Q: The target is chromatin modification-related protein EAF3 from Saccharomyces cerevisiae.

Target sequence: GHMVDLEQEFALGGRVLAFHGPLMYEAKILKIWDPSSKMYTSIPNDKPGGSSQATKEIKPQKLGEDESIPEEIINGKSFFIHYQGWKSSWDEWVGYDRIRAYNEENIAMKKRLANEAGSTGSAPATGGVKKPHRYR

Starting minibinder sequence: PRLDISDEKLWEVYREVRRIYPGASELTLRRQTAAWALVAAGQQPVPERLDLYMDDIWRRVQALEAQQ

This is the structural model for those sequences.
Amino acid sequence: GHMVDLEQEFALGGRVLAFHGPLMYEAKILKIWDPSSKMYTSIPNDKPGGSSQATKEIKPQKLGEDESIPEEIINGKSFFIHYQGWKSSWDEWVGYDRIRAYNEENIAMKKRLANEAGSTGSAPATGGVKKPHRYR
Amino acid sequence: PRLDISDEKLWEVYREVRRIYPGASELTLRRQTAAWALVAAGQQPVPERLDLYMDDIWRRVQALEAQQ
Repeated sequence: GHMVDLEQEFALGGRVLAFHGPLMYEAKILKIWDPSSKMYTSIPNDKPGGSSQATKEIKPQKLGEDESIPEEIINGKSFFIHYQGWKSSWDEWVGYDRIRAYNEENIAMKKRLANEAGSTGSAPATGGVKKPHRYR
Repeated sequence: PRLDISDEKLWEVYREVRRIYPGASELTLRRQTAAWALVAAGQQPVPERLDLYMDDIWRRVQALEAQQ
């Protein structure tokens, strides 16, 4: 199945779709967590004050003191993502349950979910989307 | 500001989020509950609205949890 192609679809700097709440959003992979080494790799940081092409090393790092990966995903490959157009304060670690390949099928799903939320939600028993757009 | 959603509905949203993400960190629960609550209230869960209502939603969830 498509699980065998995960390395090719989920790379540093790659574009993905990710669930945030009941909807999907475009996102970019900033870091990838390797559960075997307990380290992550990051896209290279090209600072304006330095040479933009001088160093492009991908170095494994340990989690910082202010970083945590949810316990339910820390034992698997995990991705620190940036939602396109969102503040960086919303960047977060997600697992395979919330990340999807950036392809035509998943883009169609993103649009369908947004349309269902925007028009009228048949709330599930647990209470989901409300119907009227007139609510704030 | 206070999100226009009843405490009963907000509690239902929170319980569903916890069922979907068992063992999630508090930060994950706060973010997910806010996103689901906004949609339940008929609003778009864009960053501006998430930032605006996050604290109201979470304070209400904590109060409701203490009542259990």

A: All structures and binding effects described here are computed predictions, not laboratory measurements.

Q: What consequence does p.Asp4Pro/p.Trp36Tyr in the binder have for binding?

A: Predicted binding becomes stronger, and this becomes the working design. Tyr36, in the binder's second helix, lies against target Gly21 and Pro22 as tryptophan did; aromatic rings suit such backbone and proline surfaces. Loop position 4 makes no lasting target contact either way. The contacts do not explain the gain, and neither mutation can be credited alone.

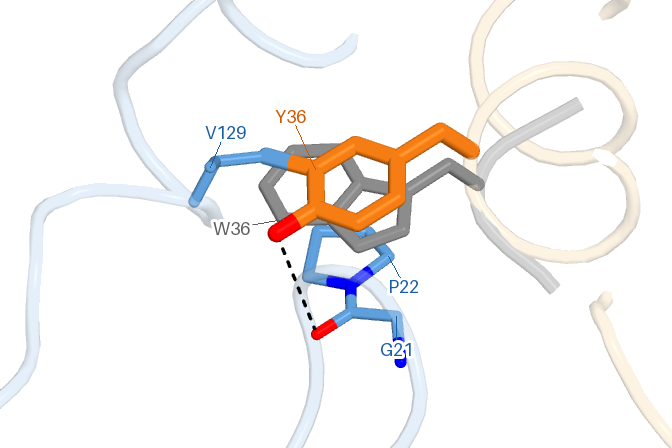
The p.Trp36Tyr site near target Gly21 and Pro22, with the old side chain gray, the new one orange and target residues blue. Each close-up shows one of several predicted models, with close polar atoms joined by dashes; the discussion ignores those that don't recur across predictions.

Q: True or false: with p.Ile20Met/p.Arg31Leu, the binder no longer binds as well as the working design.

A: True, it is predicted to bind far less well, with no reliable placement on the target. In the second helix, binder Arg31 pairs with target Glu92, hydrogen-bonds to the Ser89 backbone and rests on Trp90. Leucine cannot make those polar bonds, a likely cause, though binder Ile20, which touches target Val129, also changes.

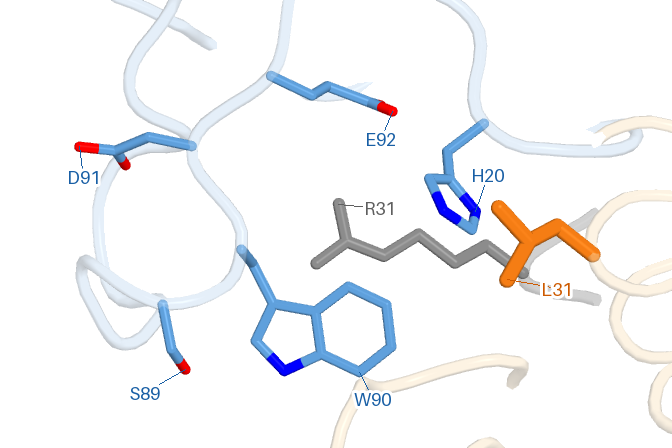
The p.Arg31Leu site with target Ser89, Trp90 and Glu92.

Q: Is the p.Arg31Ala/p.Ala35Val variant going to bind worse?

A: Yes, far worse in the prediction, which finds no convincing bound arrangement. Alanine lacks arginine's charge and reach, while valine adds branching where binder Ala35 sits against target His20. Either could be responsible.

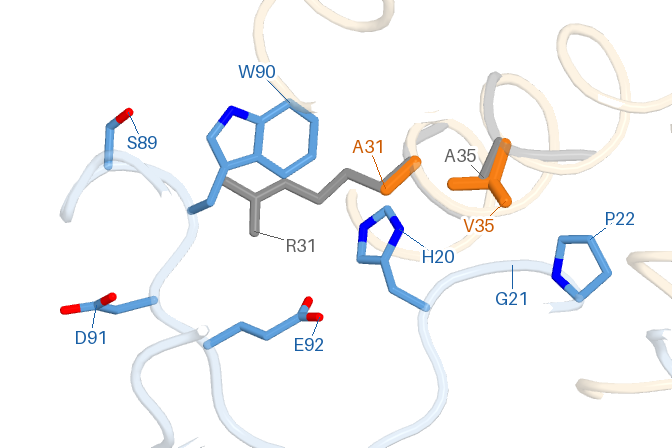
The p.Arg31Ala/p.Ala35Val variant overlaid on the working design's pose, near target His20, Trp90 and Glu92.

Q: Tell me whether p.Gly23Ile/p.Val39Ala improves affinity.

A: No, predicted affinity drops. Binder Val39, in the second helix, meets target Pro22 and Ala117, whereas the shorter alanine reaches only Pro22. Loop position 23 grazes target Glu72 before and after. Reduced nonpolar packing may be the cost, but so may losing a flexible loop glycine.

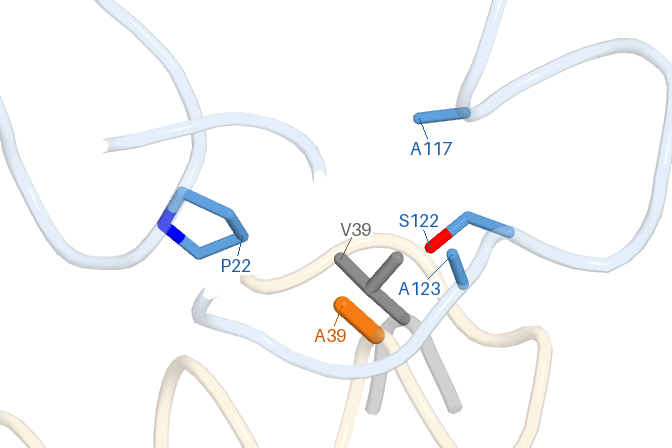
The p.Val39Ala site with target Pro22 and Ala117.

Q: What does p.Thr28Ile do to binding?

A: Modelled binding becomes weaker. Binder Thr28, in the second helix, only brushes target Pro70 and Glu72. Isoleucine settles against Pro70, and the backbone of binder Ala24 gains a hydrogen bond to Glu72. These added contacts leave the decline unexplained.

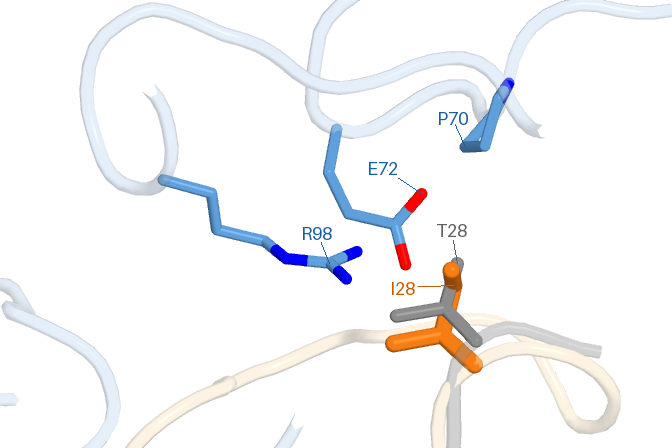
The p.Thr28Ile site with target Pro70, Glu72 and Arg98.

Q: True or false: p.Ile20Val leaves the binder less able to bind than the working design.

A: True, it is expected to bind less well. Both side chains, in the binder's first helix, touch target Val129. Valine is one carbon smaller and may fill the space less well, but the contacts reveal no cause.

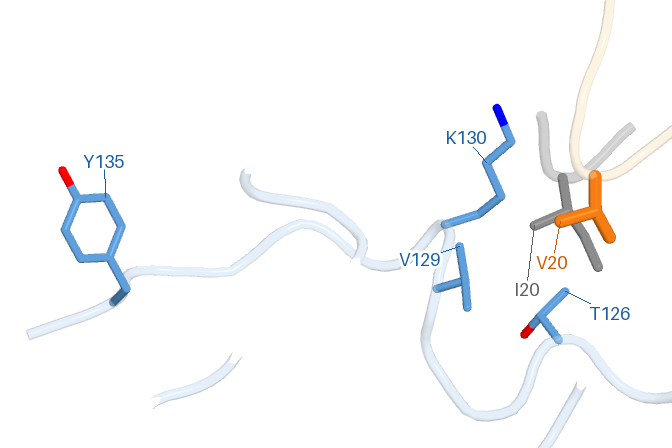
The p.Ile20Val site with target Thr126, Val129 and Lys130.

Q: Will p.Arg31Val/p.Pro47His bind worse?

A: Yes, far worse by prediction, and the binder's position becomes uncertain. Valine cannot reproduce the salt bridge from binder Arg31 to target Glu92. Histidine replaces binder Pro47, which lies against target Trp86 from the third helix. Their separate effects cannot be told apart here.

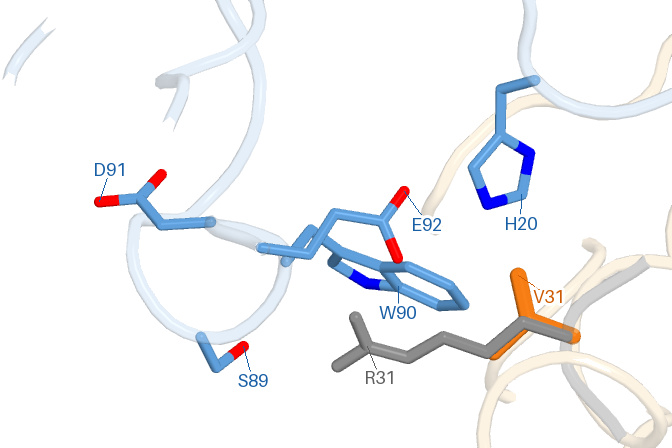
The p.Arg31Val site overlaid on the working design's pose, near target Ser89, Trp90 and Glu92.

Q: Does p.Tyr21Ile improve affinity?

A: No, computed affinity drops sharply. Binder Tyr21 sits in a loop and leans on target Arg98; isoleucine loses that contact and merely skims Glu72. An aromatic face can attract arginine's flat, positive group, so the ring probably offers something that hydrophobicity alone cannot.

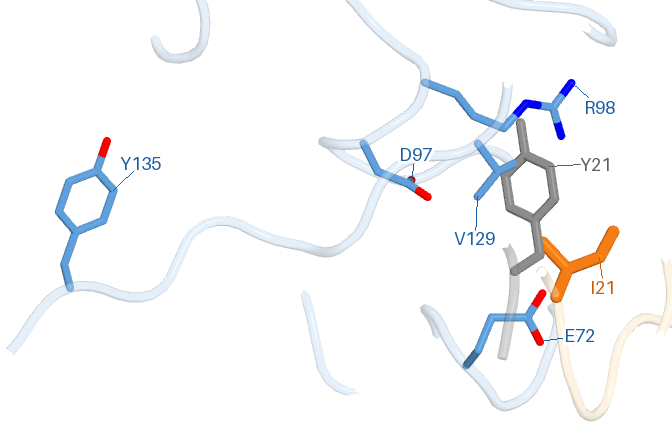
The p.Tyr21Ile site with target Glu72, Asp97 and Arg98.

Q: What consequence does p.Pro47Asn have?

A: Predicted binding becomes much weaker, with no dependable docking position. This isolates binder Pro47, whose ring rests on target Trp86. Proline fits well against aromatic faces and restrains the backbone. Asparagine, like the earlier histidine, is more polar and flexible, which may undermine both roles.

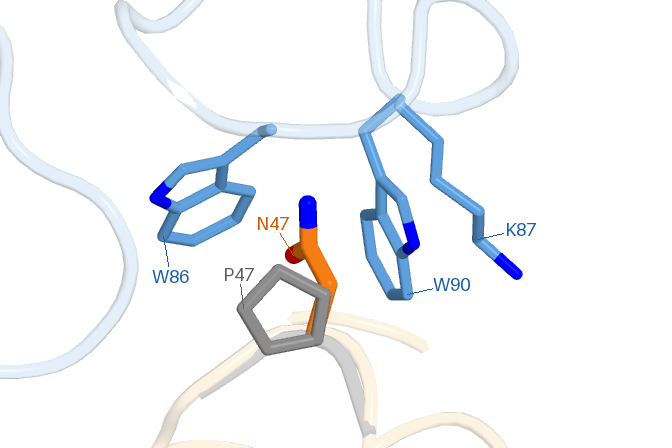
The p.Pro47Asn variant overlaid on the working design's pose, near target Trp86, Lys87 and Trp90.

Q: True or false: with p.Glu16Asn/p.Tyr21Asp, binding falls short of the working design's.

A: True, modelled binding is far poorer, and no trustworthy complex emerges. Binder Glu16, in the first helix, has only a glancing contact with target Thr126, so suspicion falls on losing the Tyr21 ring. Aspartate could in principle pair with target Arg98, but it does not rescue this design.

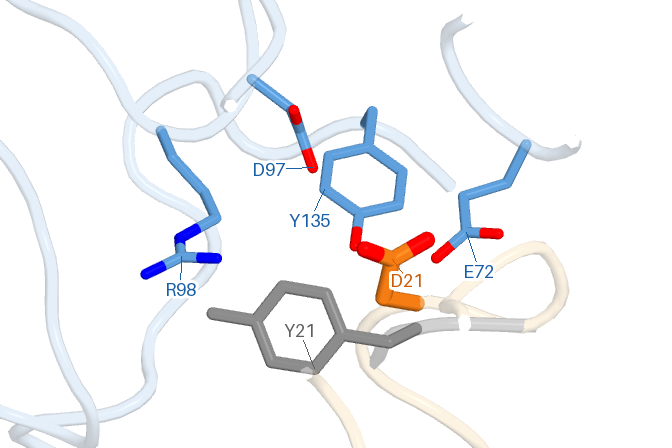
The p.Tyr21Asp site overlaid on the working design's pose, near target Glu72, Asp97 and Arg98.

Q: Is p.Asp51Glu going to bind worse?

A: No, it is predicted to bind better, and it becomes the working design. Binder Asp51, in the third helix, forms a salt bridge with target Lys87. Glutamate keeps it, while also hydrogen-bonding to and lying against target Trp90. The extra methylene seems to let one side chain engage both partners well.

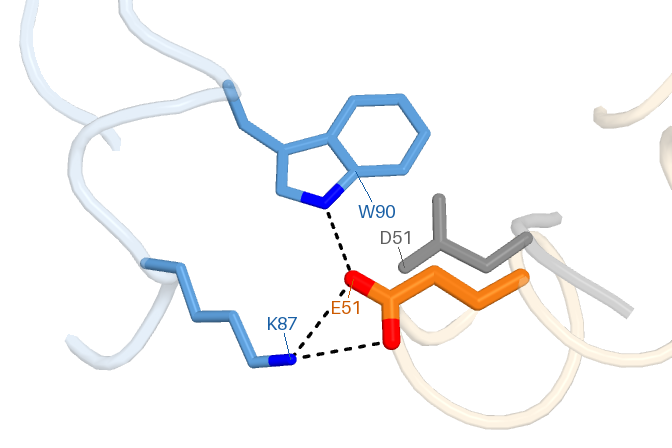
The p.Asp51Glu site with target Lys87 and Trp90.

Q: Tell me whether p.Tyr21Glu/p.Ala35Gly raises affinity.

A: No, predicted affinity falls steeply. Binder Glu21 hardly reaches target Arg98. Binder Gly35 gives up alanine's contact with target His20, only grazes Gly21 and Pro22, and may loosen its helix. Binder Arg31 gains contacts with target His20 and the Trp90 backbone, which apparently cannot compensate.

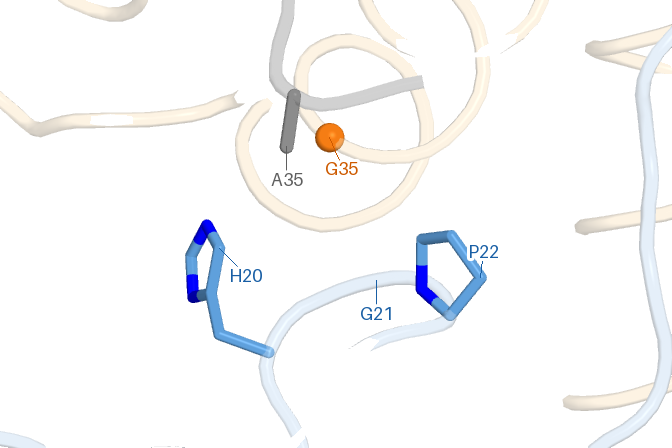
The p.Ala35Gly site with target His20, Gly21 and Pro22.

Q: How does p.Lys9Arg/p.Glu65Leu affect binding?

A: Computed binding becomes stronger, and both mutations join the working design. Neither position, in the binder's first and third helices respectively, touches the target consistently before or after. Binder Arg31 gains a hydrogen bond to the backbone of target Trp90. The effect is presumably indirect, and cannot be assigned to either mutation.

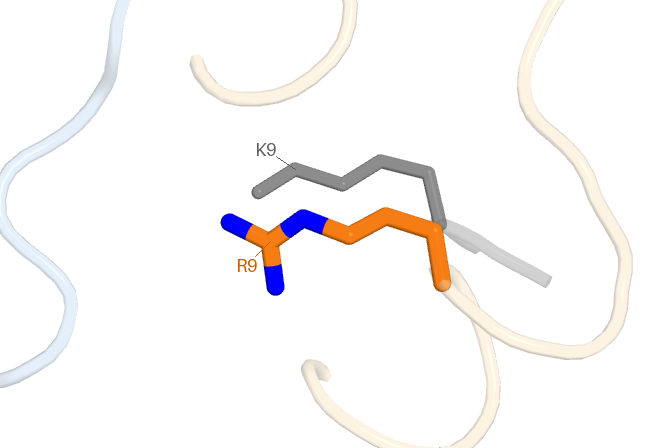
The p.Lys9Arg site, with no target residue close enough to be drawn.

Q: True or false: p.Gln44Ile/p.Asp55Glu binds less well than the working design.

A: True, according to the prediction. Binder loop residue Gln44 just brushes target Gly118, while isoleucine nestles against Leu23 and Ala117; third-helix position 55 stays off the interface. Elsewhere, binder Ser25 loses its backbone hydrogen bond to target Glu72, Arg31 its bond to the Trp90 backbone, and Glu51 its packing on Trp90. These losses may outweigh the new nonpolar contact.

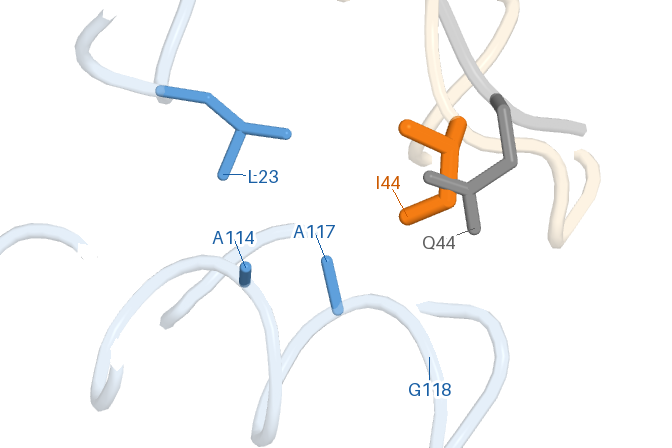
The p.Gln44Ile site with target Leu23, Ala117 and Gly118.

Q: Will the p.Arg19Tyr/p.Ile20Asn variant bind worse?

A: Yes, it is expected to bind worse. Binder position 19 has no stable target contact either way, and position 20 trades a faint touch on target Lys130 for one on Lys131. Binder Tyr21 leaves target Arg98, and Ser25 loses its bond to Glu72, suggesting that changes in the first helix disturb the following loop.

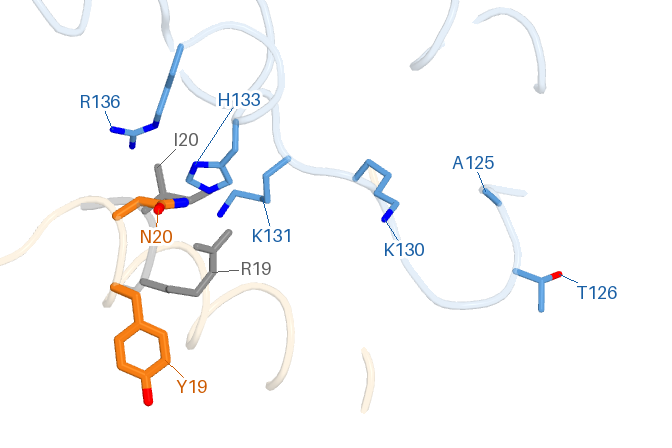
The p.Arg19Tyr/p.Ile20Asn sites with target Thr126, Lys130 and Lys131.

Q: Does p.Tyr36Gly improve affinity?

A: No, modelled affinity drops greatly. Binder Tyr36 covers target Gly21 and Pro22, which glycine scarcely touches. Tryptophan also packs there, so a broad ring seems to matter, although glycine may additionally destabilize the helix.

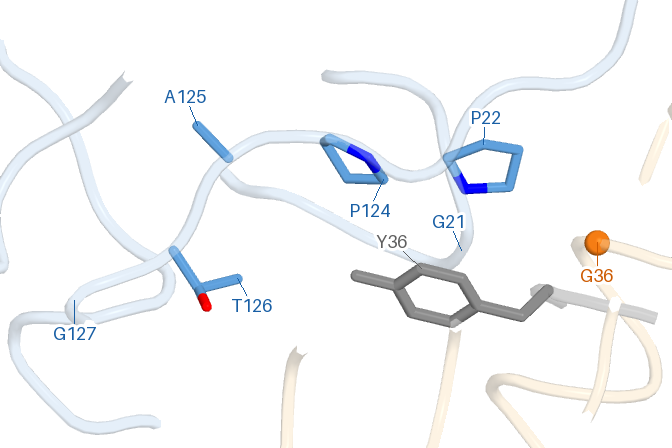
The p.Tyr36Gly site with target Gly21 and Pro22.

Q: What consequence does p.Thr28Asn/p.Arg31Trp have for binding?

A: Predicted binding becomes much weaker, with no credible bound position. Binder Thr28 only skims target Glu72, whereas Arg31 now hydrogen-bonds to target His20 and the Trp90 backbone, pairs with Glu92, and packs against all three. Tryptophan offers bulk without the charge. Every design lacking Arg31 fares very poorly in the predictions, though each carries a second mutation.

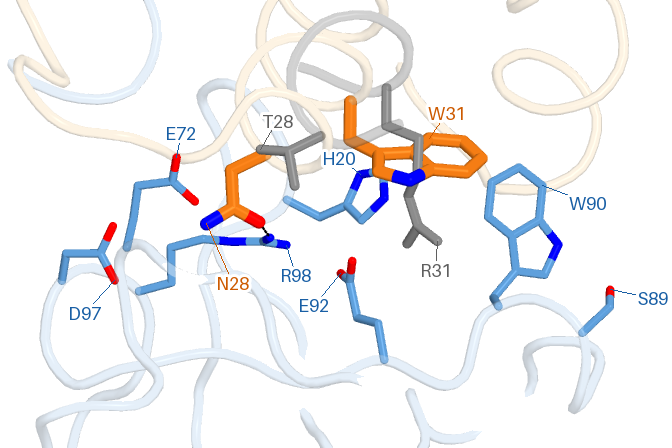
The p.Thr28Asn/p.Arg31Trp sites with target His20, Glu72, Trp90 and Glu92.

Q: Which design is best overall?

A: The one carrying p.Asp4Pro/p.Lys9Arg/p.Trp36Tyr/p.Asp51Glu/p.Glu65Leu. It is predicted to bind far better than the starting design, with a confidently modelled interface.

Its sequence: PRLPISDERLWEVYREVRRIYPGASELTLRRQTAAYALVAAGQQPVPERLELYMDDIWRRVQALLAQQ

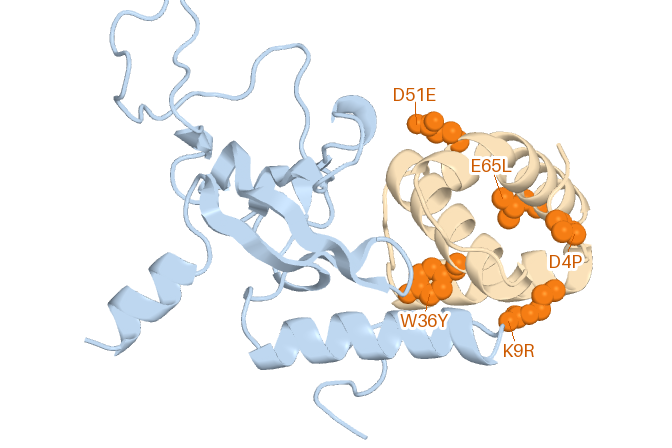
The final complex, with the target pale blue, the binder pale orange and side chains that differ from the start as orange spheres.

Q: What does this target want from a binder?

A: The predictions favor covering target Trp86 and Trp90 with binder Pro47, Leu50 and Met54, flanked by matched charges: Arg31 for target Glu92, and Glu51, rather than the shorter aspartate, for Lys87 and Trp90.

They favor aromatic rings at binder position 21, against target Arg98, and position 36, over target Gly21 and Pro22. Small nonpolar side chains complete the surface, with binder Ala35 on target His20, Val39 on Pro22 and Pro45 on Leu23. Hydrogen bonds join binder Ser25, Gln32 and Pro45 to target Glu72, Gly21 and Tyr25 respectively.

Single mutations argue against removing the rings at binder positions 21, 36 and 47, or shortening Ile20. Paired ones suggest keeping Arg31 and, less firmly, Ala35 and Val39. Extra hydrophobic contact is not enough in itself: the designs with isoleucine at binder position 28 or 44 gain packing yet are predicted to bind less well.